# Designing a nanobody against CrcB

The target is the camphor resistance protein CrcB from Hyphomicrobiales, possibly just one domain of it.

Target sequence: MICLTGVRAMAADGLITVRSSYAAKETMERLEAEVKAKGLTVFARVDHTAGAAAVGLRLRPTDLLIFGNAKGGTPLMQAAQTISIDLPLKAMVWQDESGAAWLSYNDPAWLAKRHGLGSDVQPTVDALSGALRALAKAAAGIP

Starting nanobody: DVQLQASGGGSVQAGGSLRLSCVASQNLSRFDTVGWYRQVPGSQRERVALIYDDDTEYAGSVEGRFTISRDNAKNSIYLQMNNLKPEDSAVYYCRAGDFGQYWGQGTQVTVSS

Predicted structure:
Amino acid sequence: MICLTGVRAMAADGLITVRSSYAAKETMERLEAEVKAKGLTVFARVDHTAGAAAVGLRLRPTDLLIFGNAKGGTPLMQAAQTISIDLPLKAMVWQDESGAAWLSYNDPAWLAKRHGLGSDVQPTVDALSGALRALAKAAAGIP
Amino acid sequence: DVQLQASGGGSVQAGGSLRLSCVASQNLSRFDTVGWYRQVPGSQRERVALIYDDDTEYAGSVEGRFTISRDNAKNSIYLQMNNLKPEDSAVYYCRAGDFGQYWGQGTQVTVSS
Repeated sequence: MICLTGVRAMAADGLITVRSSYAAKETMERLEAEVKAKGLTVFARVDHTAGAAAVGLRLRPTDLLIFGNAKGGTPLMQAAQTISIDLPLKAMVWQDESGAAWLSYNDPAWLAKRHGLGSDVQPTVDALSGALRALAKAAAGIP
Repeated sequence: DVQLQASGGGSVQAGGSLRLSCVASQNLSRFDTVGWYRQVPGSQRERVALIYDDDTEYAGSVEGRFTISRDNAKNSIYLQMNNLKPEDSAVYYCRAGDFGQYWGQGTQVTVSS
């Protein structure tokens, strides 16, 4: 349980969420563009809203991007193969009830801890955290 | 691949200063995160200082004494170390890459009391 006064009233451990200055569609377009501009591979985009519609269910905009490269992920998997279930990196863009758009991603430090990884992978965790923070800021229009 | 060359280590007495340099073989400006880490024999590598995006972060034990900086025009990362203490003795490694994949070879810092 994470309870942080003045940050986000978010209940999910290991999930980082930031408010977007843009609508959900534009936020995802910006995220995909930033991922590509950094030379990362986009492995998949999963449009959960469209998936829900295909089975007759309604879901507010919810879109997932899966991205990364082997140079970033392989050292973590070498240290603990089970972290492969949480890789490649991913970020999602979604719209809440009020119409506000958000961008969420997994905290790499939390993922490392989940798989029993410690200080031996700290430099990789630091790099991934910084990269995801930079991508999120660019996509969401945060200064 | 990017190669990092660390230098500037040496021996100093407590209270002294050293400036570490790390030169990248390619355009450093492409990396959002750069940093310095250190390791004492028999211990795990620990974070000393990071630049990520517009921000910096320091280990509590060095805050106020160490300053990390980067000069993208010179493809260099620096660590200015002031008021050095014996517990700062270690091999210092620079690091770069959006996934932490590039490491310098290390430079020894030895602080005698």

The site centers on the target helix running from Gln122 to Lys137, with Lys38, Leu40, Leu89 and the stretch from Phe67 to Gly72 nearby. Residues are numbered sequentially along each chain, without an antibody scheme.

All structures and binding outcomes here are computer predictions, not measurements. Each variant mutates the reference, the best binder so far, and is compared with it.

## 1. p.Gln101Lys

Q: In the binder's CDR3 loop, Gln101 only brushes target Lys71. What does p.Gln101Lys do?

A: It is predicted to be very harmful, and the starting design remains the reference. No reliable binding pose emerges, so repulsion between the lysines is only a guess.

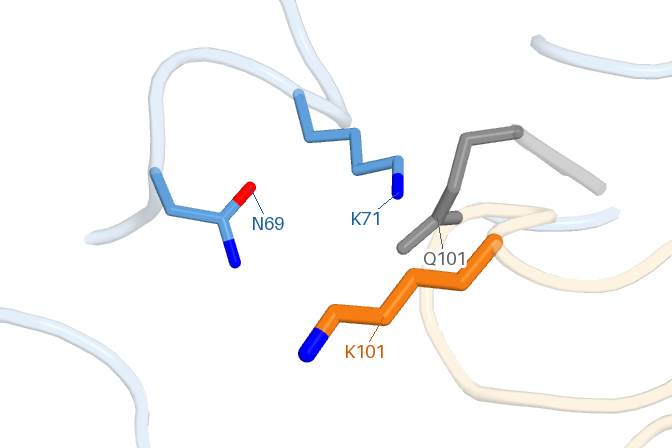
The p.Gln101Lys mutation near target Asn69 and Lys71, with the old side chain gray, the new one orange and target residues blue. Here and below, any dashes link polar atoms that lie close in one sampled model; some don't hold up in repeat predictions, and the text doesn't count them.

## 2. p.Asp98Phe and p.Gly100Ala

Q: In CDR3, Asp98 grazes target Ala127, Leu128 and Ala131, while Gly100 grazes Pro123 and Ala127. How do p.Asp98Phe and p.Gly100Ala fare?

A: The pair is predicted to be harmless but no better, and is not kept. Phe98 packs against target Lys38, Leu40, Ala131 and Leu135, and Ala100 against Lys71. Binder Arg95 leaves target Pro123, perhaps offsetting these gains.

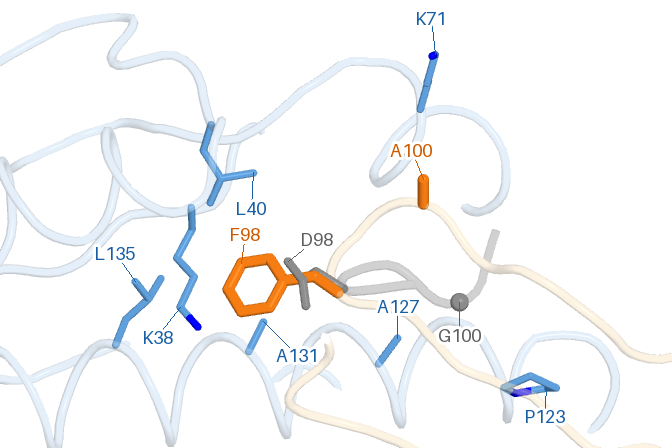
Mutations p.Asp98Phe and p.Gly100Ala, with target residues including Lys38, Leu40 and Lys71.

## 3. p.Tyr52Met and p.Gly100Glu

Q: Tyr52 in CDR2 rests on target Arg133, and Gly100 hardly reaches the target. What follows from p.Tyr52Met with p.Gly100Glu?

A: Together they are predicted to boost binding greatly, and this variant becomes the reference. Met52 lies against target Ser129 and Gly130, and Glu100 forms a salt bridge with target Lys71. Binder Glu57 also pairs with target Arg133. Better charge matching may contribute, though this variant cannot separate the mutations.

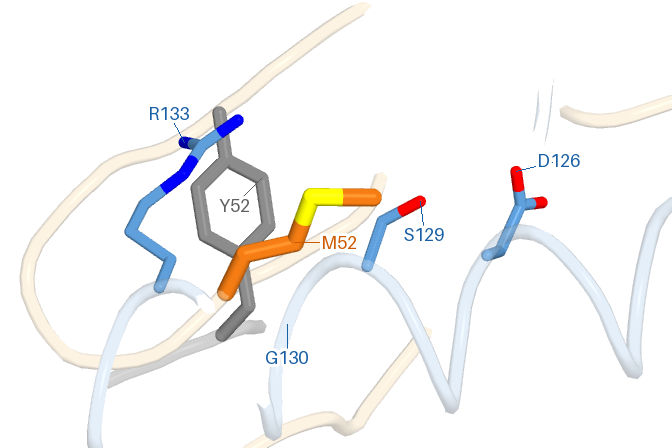
Mutation p.Tyr52Met, with target Asp126, Ser129, Gly130 and Arg133.

## 4. p.Gly97Leu and p.Gln101Asn

Q: In CDR3, Gly97 skims target Ala127, and Gln101 now packs and hydrogen-bonds with target Thr124. What about p.Gly97Leu with p.Gln101Asn?

A: The prediction is strongly harmful, so both are dropped. Leu97 presses on target Asp126 and Ala127, while Asn101 loses the hydrogen bond. Binder Arg95 also loses its bond to the target's Pro123 backbone. Leucine may crowd the helix, asparagine may be too short, or both.

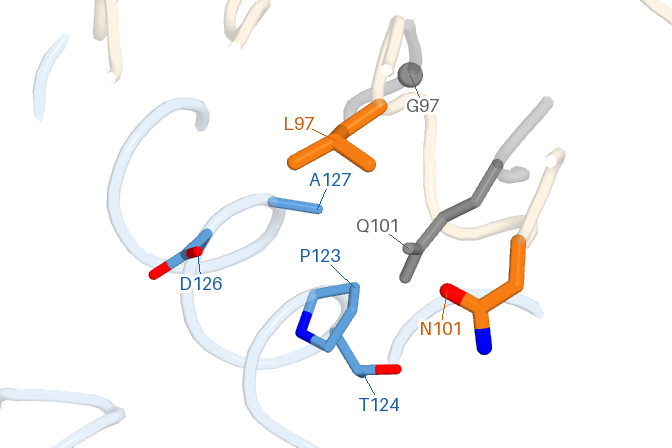
Mutations p.Gln101Asn and p.Gly97Leu, with target Pro123, Thr124, Asp126 and Ala127.

## 5. p.Asp98Ile and p.Glu100Thr

Q: Binder Asp98 sits against target Ala131, and Glu100 pairs with target Lys71. What happens with p.Asp98Ile and p.Glu100Thr?

A: They are predicted to diminish binding sharply, and the reference stands. Ile98 makes only glancing contacts. Thr100 still touches Lys71 but cannot form a salt bridge, a plausible part of the cost.

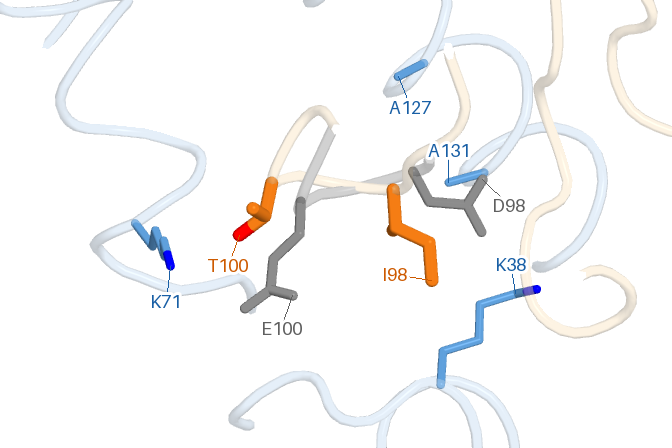
Mutations p.Asp98Ile and p.Glu100Thr, with target Lys38, Lys71, Ala127 and Ala131.

## 6. p.Phe99Asn

Q: Phe99 in CDR3 nestles among target Leu40, Asn69, Gly72, Leu89, Leu128 and Ala131. How does p.Phe99Asn compare?

A: It is predicted to be harmful and is set aside. Of those partners, Asn99 keeps only Asn69. A small polar side chain probably leaves this largely hydrophobic pocket unfilled.

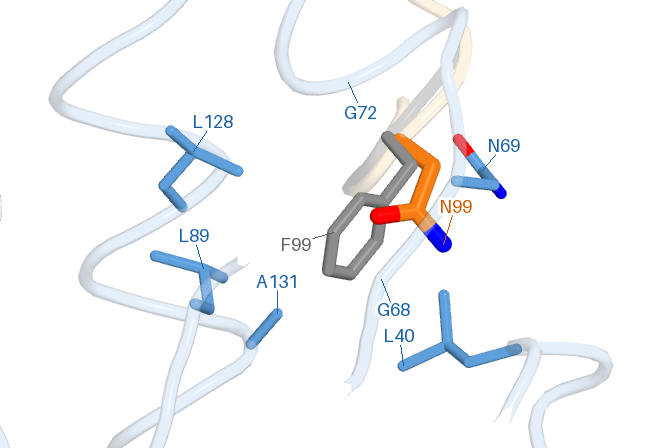
Mutation p.Phe99Asn, with target residues including Leu40, Asn69, Leu89 and Leu128.

## 7. p.Gly97Ala and p.Phe99Trp

Q: Binder Gly97 lightly touches target Ala127, and Phe99 occupies the pocket. What do p.Gly97Ala and p.Phe99Trp bring?

A: The combination is predicted to be helpful, making it the new reference. Ala97 packs on Ala127. Trp99 retains the pocket's leucines, reaches target Phe67, Gly68 and Leu132, and hydrogen-bonds to Asn69. A snugger fit at either position could explain the gain.

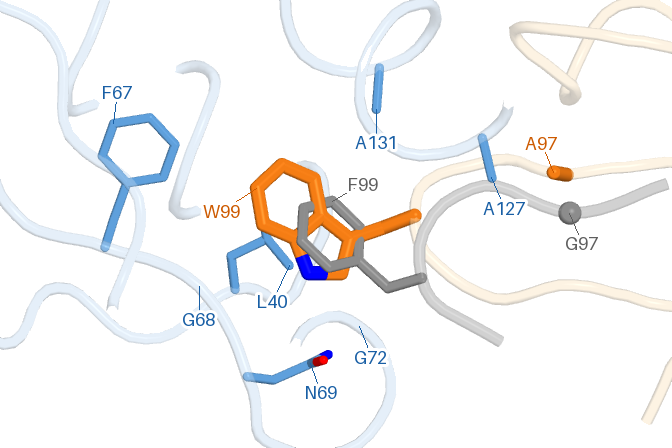
Mutations p.Phe99Trp and p.Gly97Ala, with target residues including Leu40, Phe67, Asn69 and Ala127.

## 8. p.Glu100Gly

Q: In this reference, binder Glu100 lies against target Lys71. What is the effect of reverting it with p.Glu100Gly?

A: The reversion is predicted to diminish binding, so Glu100 stays. Gly100 scarcely meets Lys71, and binder Trp99 loses its hydrogen bond to target Asn69. This lone mutation shows that glutamate contributes, perhaps by complementing the lysine and steadying the loop.

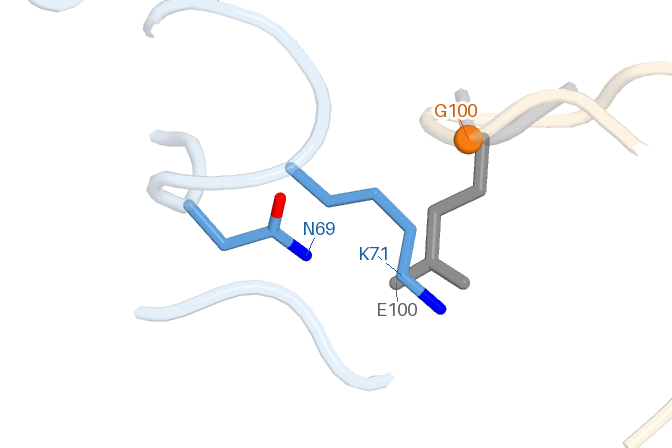
Mutation p.Glu100Gly, with target Asn69 and Lys71.

## 9. p.Trp99Ser and p.Gln101Glu

Q: Binder Trp99 fills the pocket, while Gln101 packs on target Pro123 and Ala127 and hydrogen-bonds to Thr124. Where do p.Trp99Ser and p.Gln101Glu lead?

A: A large loss of binding is predicted, and neither is kept. Ser99 only grazes target Asn69 and Lys71, and Glu101 has no stable contact. The loop seems to lose both footholds together.

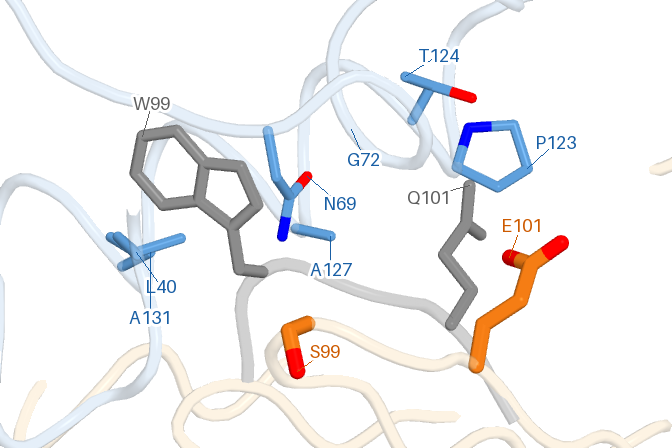
Mutations p.Trp99Ser and p.Gln101Glu, with target residues including Leu40, Asn69, Pro123 and Thr124.

## 10. p.Met52Tyr and p.Trp99Phe

Q: Binder Met52 touches target Ser129, Gly130 and Arg133, and Trp99 is in the pocket. What if p.Met52Tyr and p.Trp99Phe restore the original residues?

A: This is predicted to be harmless, with no gain, so the reference holds. Tyr52 rests on Arg133, and Phe99 packs against target Lys38, Leu40, Leu89, Ala131 and Leu132. Both positions appear to accept either residue, unless opposing effects cancel.

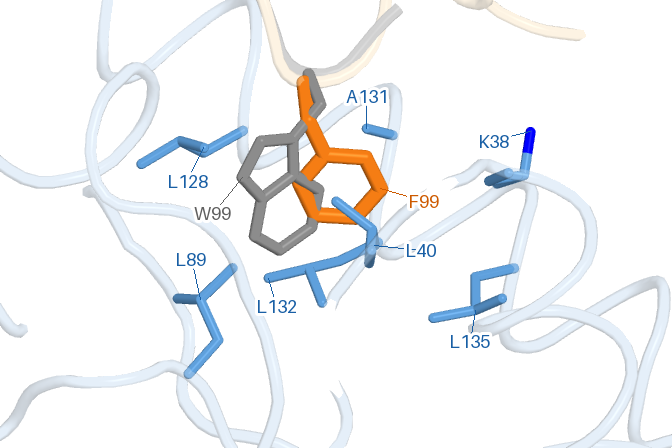
Mutation p.Trp99Phe, with target residues including Lys38, Leu40, Leu89 and Leu132.

## 11. p.Trp99Phe and p.Gln101Glu

Q: Binder Trp99 hydrogen-bonds to target Asn69, and Gln101 to target Thr124. How does p.Trp99Phe fare alongside p.Gln101Glu?

A: The variant is predicted to be very harmful and is discarded. Phe99 still reaches the pocket, but Glu101 merely brushes target Pro123 and Thr124. Since Phe99 was tolerated in variant 10, suspicion falls on glutamate, which trades a neutral, hydrogen-donating amide for a negative charge.

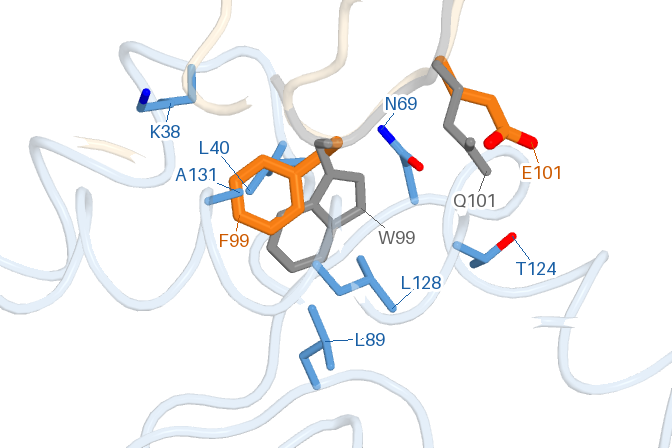
Mutations p.Trp99Phe and p.Gln101Glu, with target residues including Leu40, Leu89 and Thr124.

## 12. p.Asp32Met

Q: Asp32 in CDR1 forms a salt bridge with target Lys38 and packs on Gly130 and Ala131. What does p.Asp32Met change?

A: It is predicted to diminish binding, and Asp32 remains. Met32 touches target Gly130 and Ala134, but the salt bridge is gone, as is binder Trp99's bond to target Asn69. Nonpolar packing apparently cannot replace the charge pair.

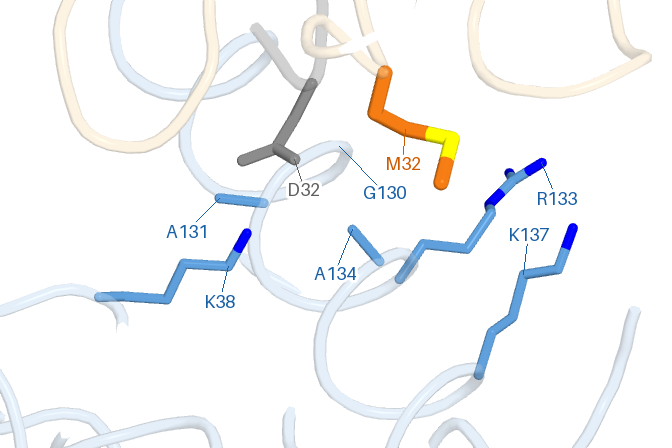
Mutation p.Asp32Met, with target residues including Lys38, Gly130 and Ala134.

## 13. p.Thr33Arg

Q: Thr33 in CDR1 makes faint contact with target Asp126, Ala127 and Gly130. What comes of p.Thr33Arg?

A: It is predicted to be strongly harmful and is not adopted. Arg33 gains a salt bridge and a backbone hydrogen bond with Asp126. However, binder Tyr37 loses its bond to Asp126, and binder Asp32 its bridge to target Lys38. The bulky arginine probably disrupts better interactions than it makes.

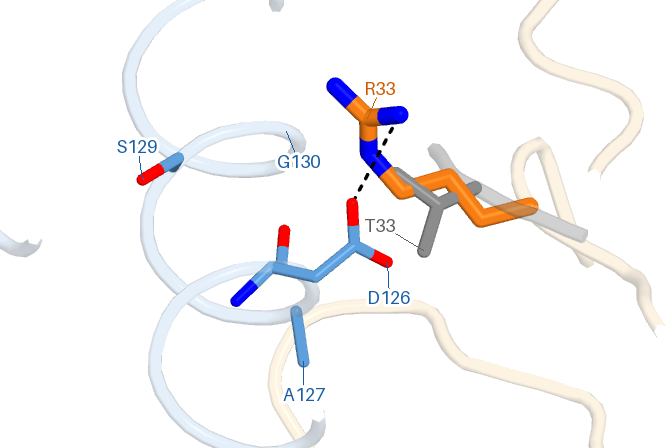
Mutation p.Thr33Arg, with target Asp126, Ala127, Ser129 and Gly130.

## 14. p.Asp98Asn and p.Gln101Thr

Q: Binder Asp98 grazes target Ala131, while Gln101 engages target Pro123, Thr124 and Ala127. How do p.Asp98Asn and p.Gln101Thr perform?

A: The predicted effect is harmful, leaving the reference unchanged. Both new residues only skim Ala127. Threonine may be too short to bond with Thr124, though removing the charge at position 98 could also matter.

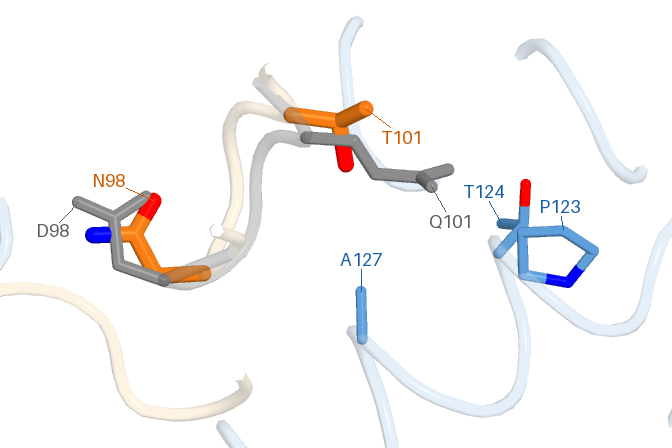
Mutations p.Gln101Thr and p.Asp98Asn, with target Pro123, Thr124 and Ala127.

## 15. p.Asp32Leu

Q: Binder Asp32 pairs with target Lys38 and lies against Gly130 and Ala131. What does p.Asp32Leu do here?

A: It is predicted to diminish binding greatly and is dropped. Leu32 packs only on target Ala134, and binder Trp99 again loses its bond to target Asn69. As with methionine, the missing salt bridge is the likely cost, and branched leucine may also fit less well.

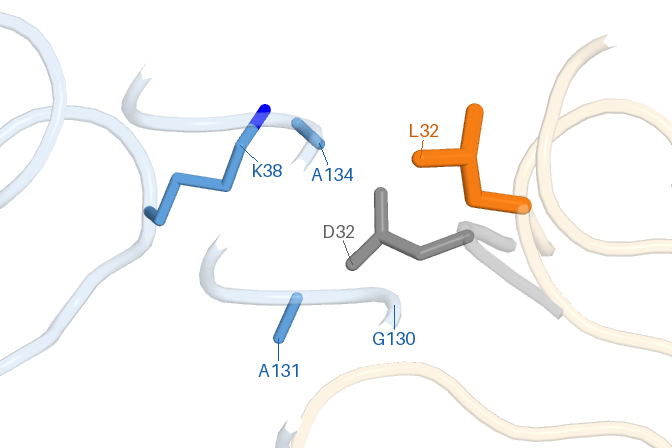
Mutation p.Asp32Leu, with target Lys38, Gly130, Ala131 and Ala134.

## 16. p.Thr33Ser

Q: Binder Thr33 sits at the edge of contact with target Asp126, Ala127 and Gly130. What is the result of p.Thr33Ser?

A: It is predicted to boost binding and becomes the reference. Ser33 itself only brushes Asp126 and Ala127, while binder Asp32 gains packing on target Ala134. The contacts explain little, but removing a methyl group may let CDR1 settle against the helix.

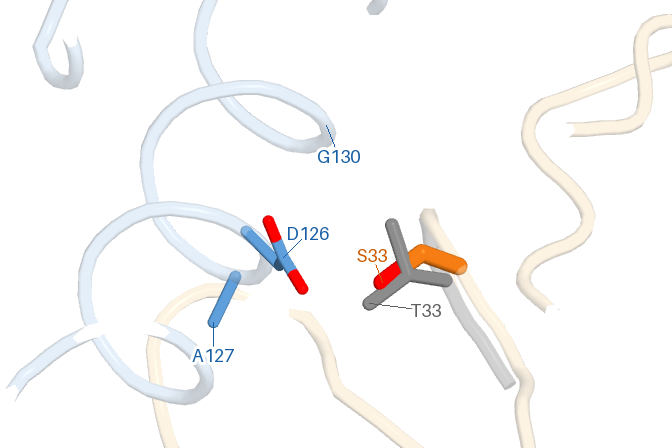
Mutation p.Thr33Ser, with target Asp126, Ala127 and Gly130.

## The final design

Variant 16 is the best overall, carrying p.Thr33Ser, p.Tyr52Met, p.Gly97Ala, p.Phe99Trp and p.Gly100Glu. It is predicted to bind far better than the start, with a confidently modelled interface.

Final nanobody: DVQLQASGGGSVQAGGSLRLSCVASQNLSRFDSVGWYRQVPGSQRERVALIMDDDTEYAGSVEGRFTISRDNAKNSIYLQMNNLKPEDSAVYYCRAADWEQYWGQGTQVTVSS

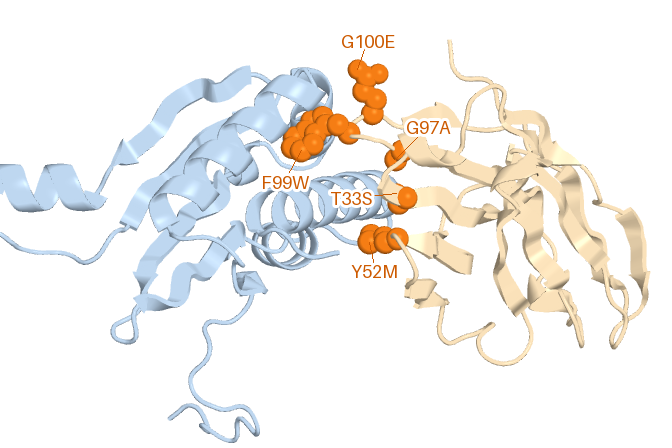
The whole final complex, with the target pale blue, the binder pale orange and side chains that differ from the start as orange spheres.

## What this target wants

The predictions favor a large aromatic residue at binder position 99, tryptophan or phenylalanine, in the pocket lined by target Leu40, Leu89 and Leu128. They favor acids opposite the target's lysines, with Asp32 facing Lys38 and Glu100 facing Lys71. Glutamine at binder position 101 reaches target Thr124, and every variant replacing it fares worse.

Small residues, Ser33 and Ala97, appear to suit the helix face around target Ala127. Binder position 52 seems to accept methionine or tyrosine, and extra packing at 98 shows no clear benefit.

Other contacts are never mutated, so their importance is untested. Binder Tyr37 and Arg47 hold target Asp126, Asp53 and Asp55 meet target Arg133, and Arg95 and Trp103 engage target Pro123.

The predictions argue against small polar residues at binder position 99, hydrophobic ones at 32, charges at 101, and bulk at 33 or possibly 97. Even a new salt bridge is disfavored when it displaces established contacts.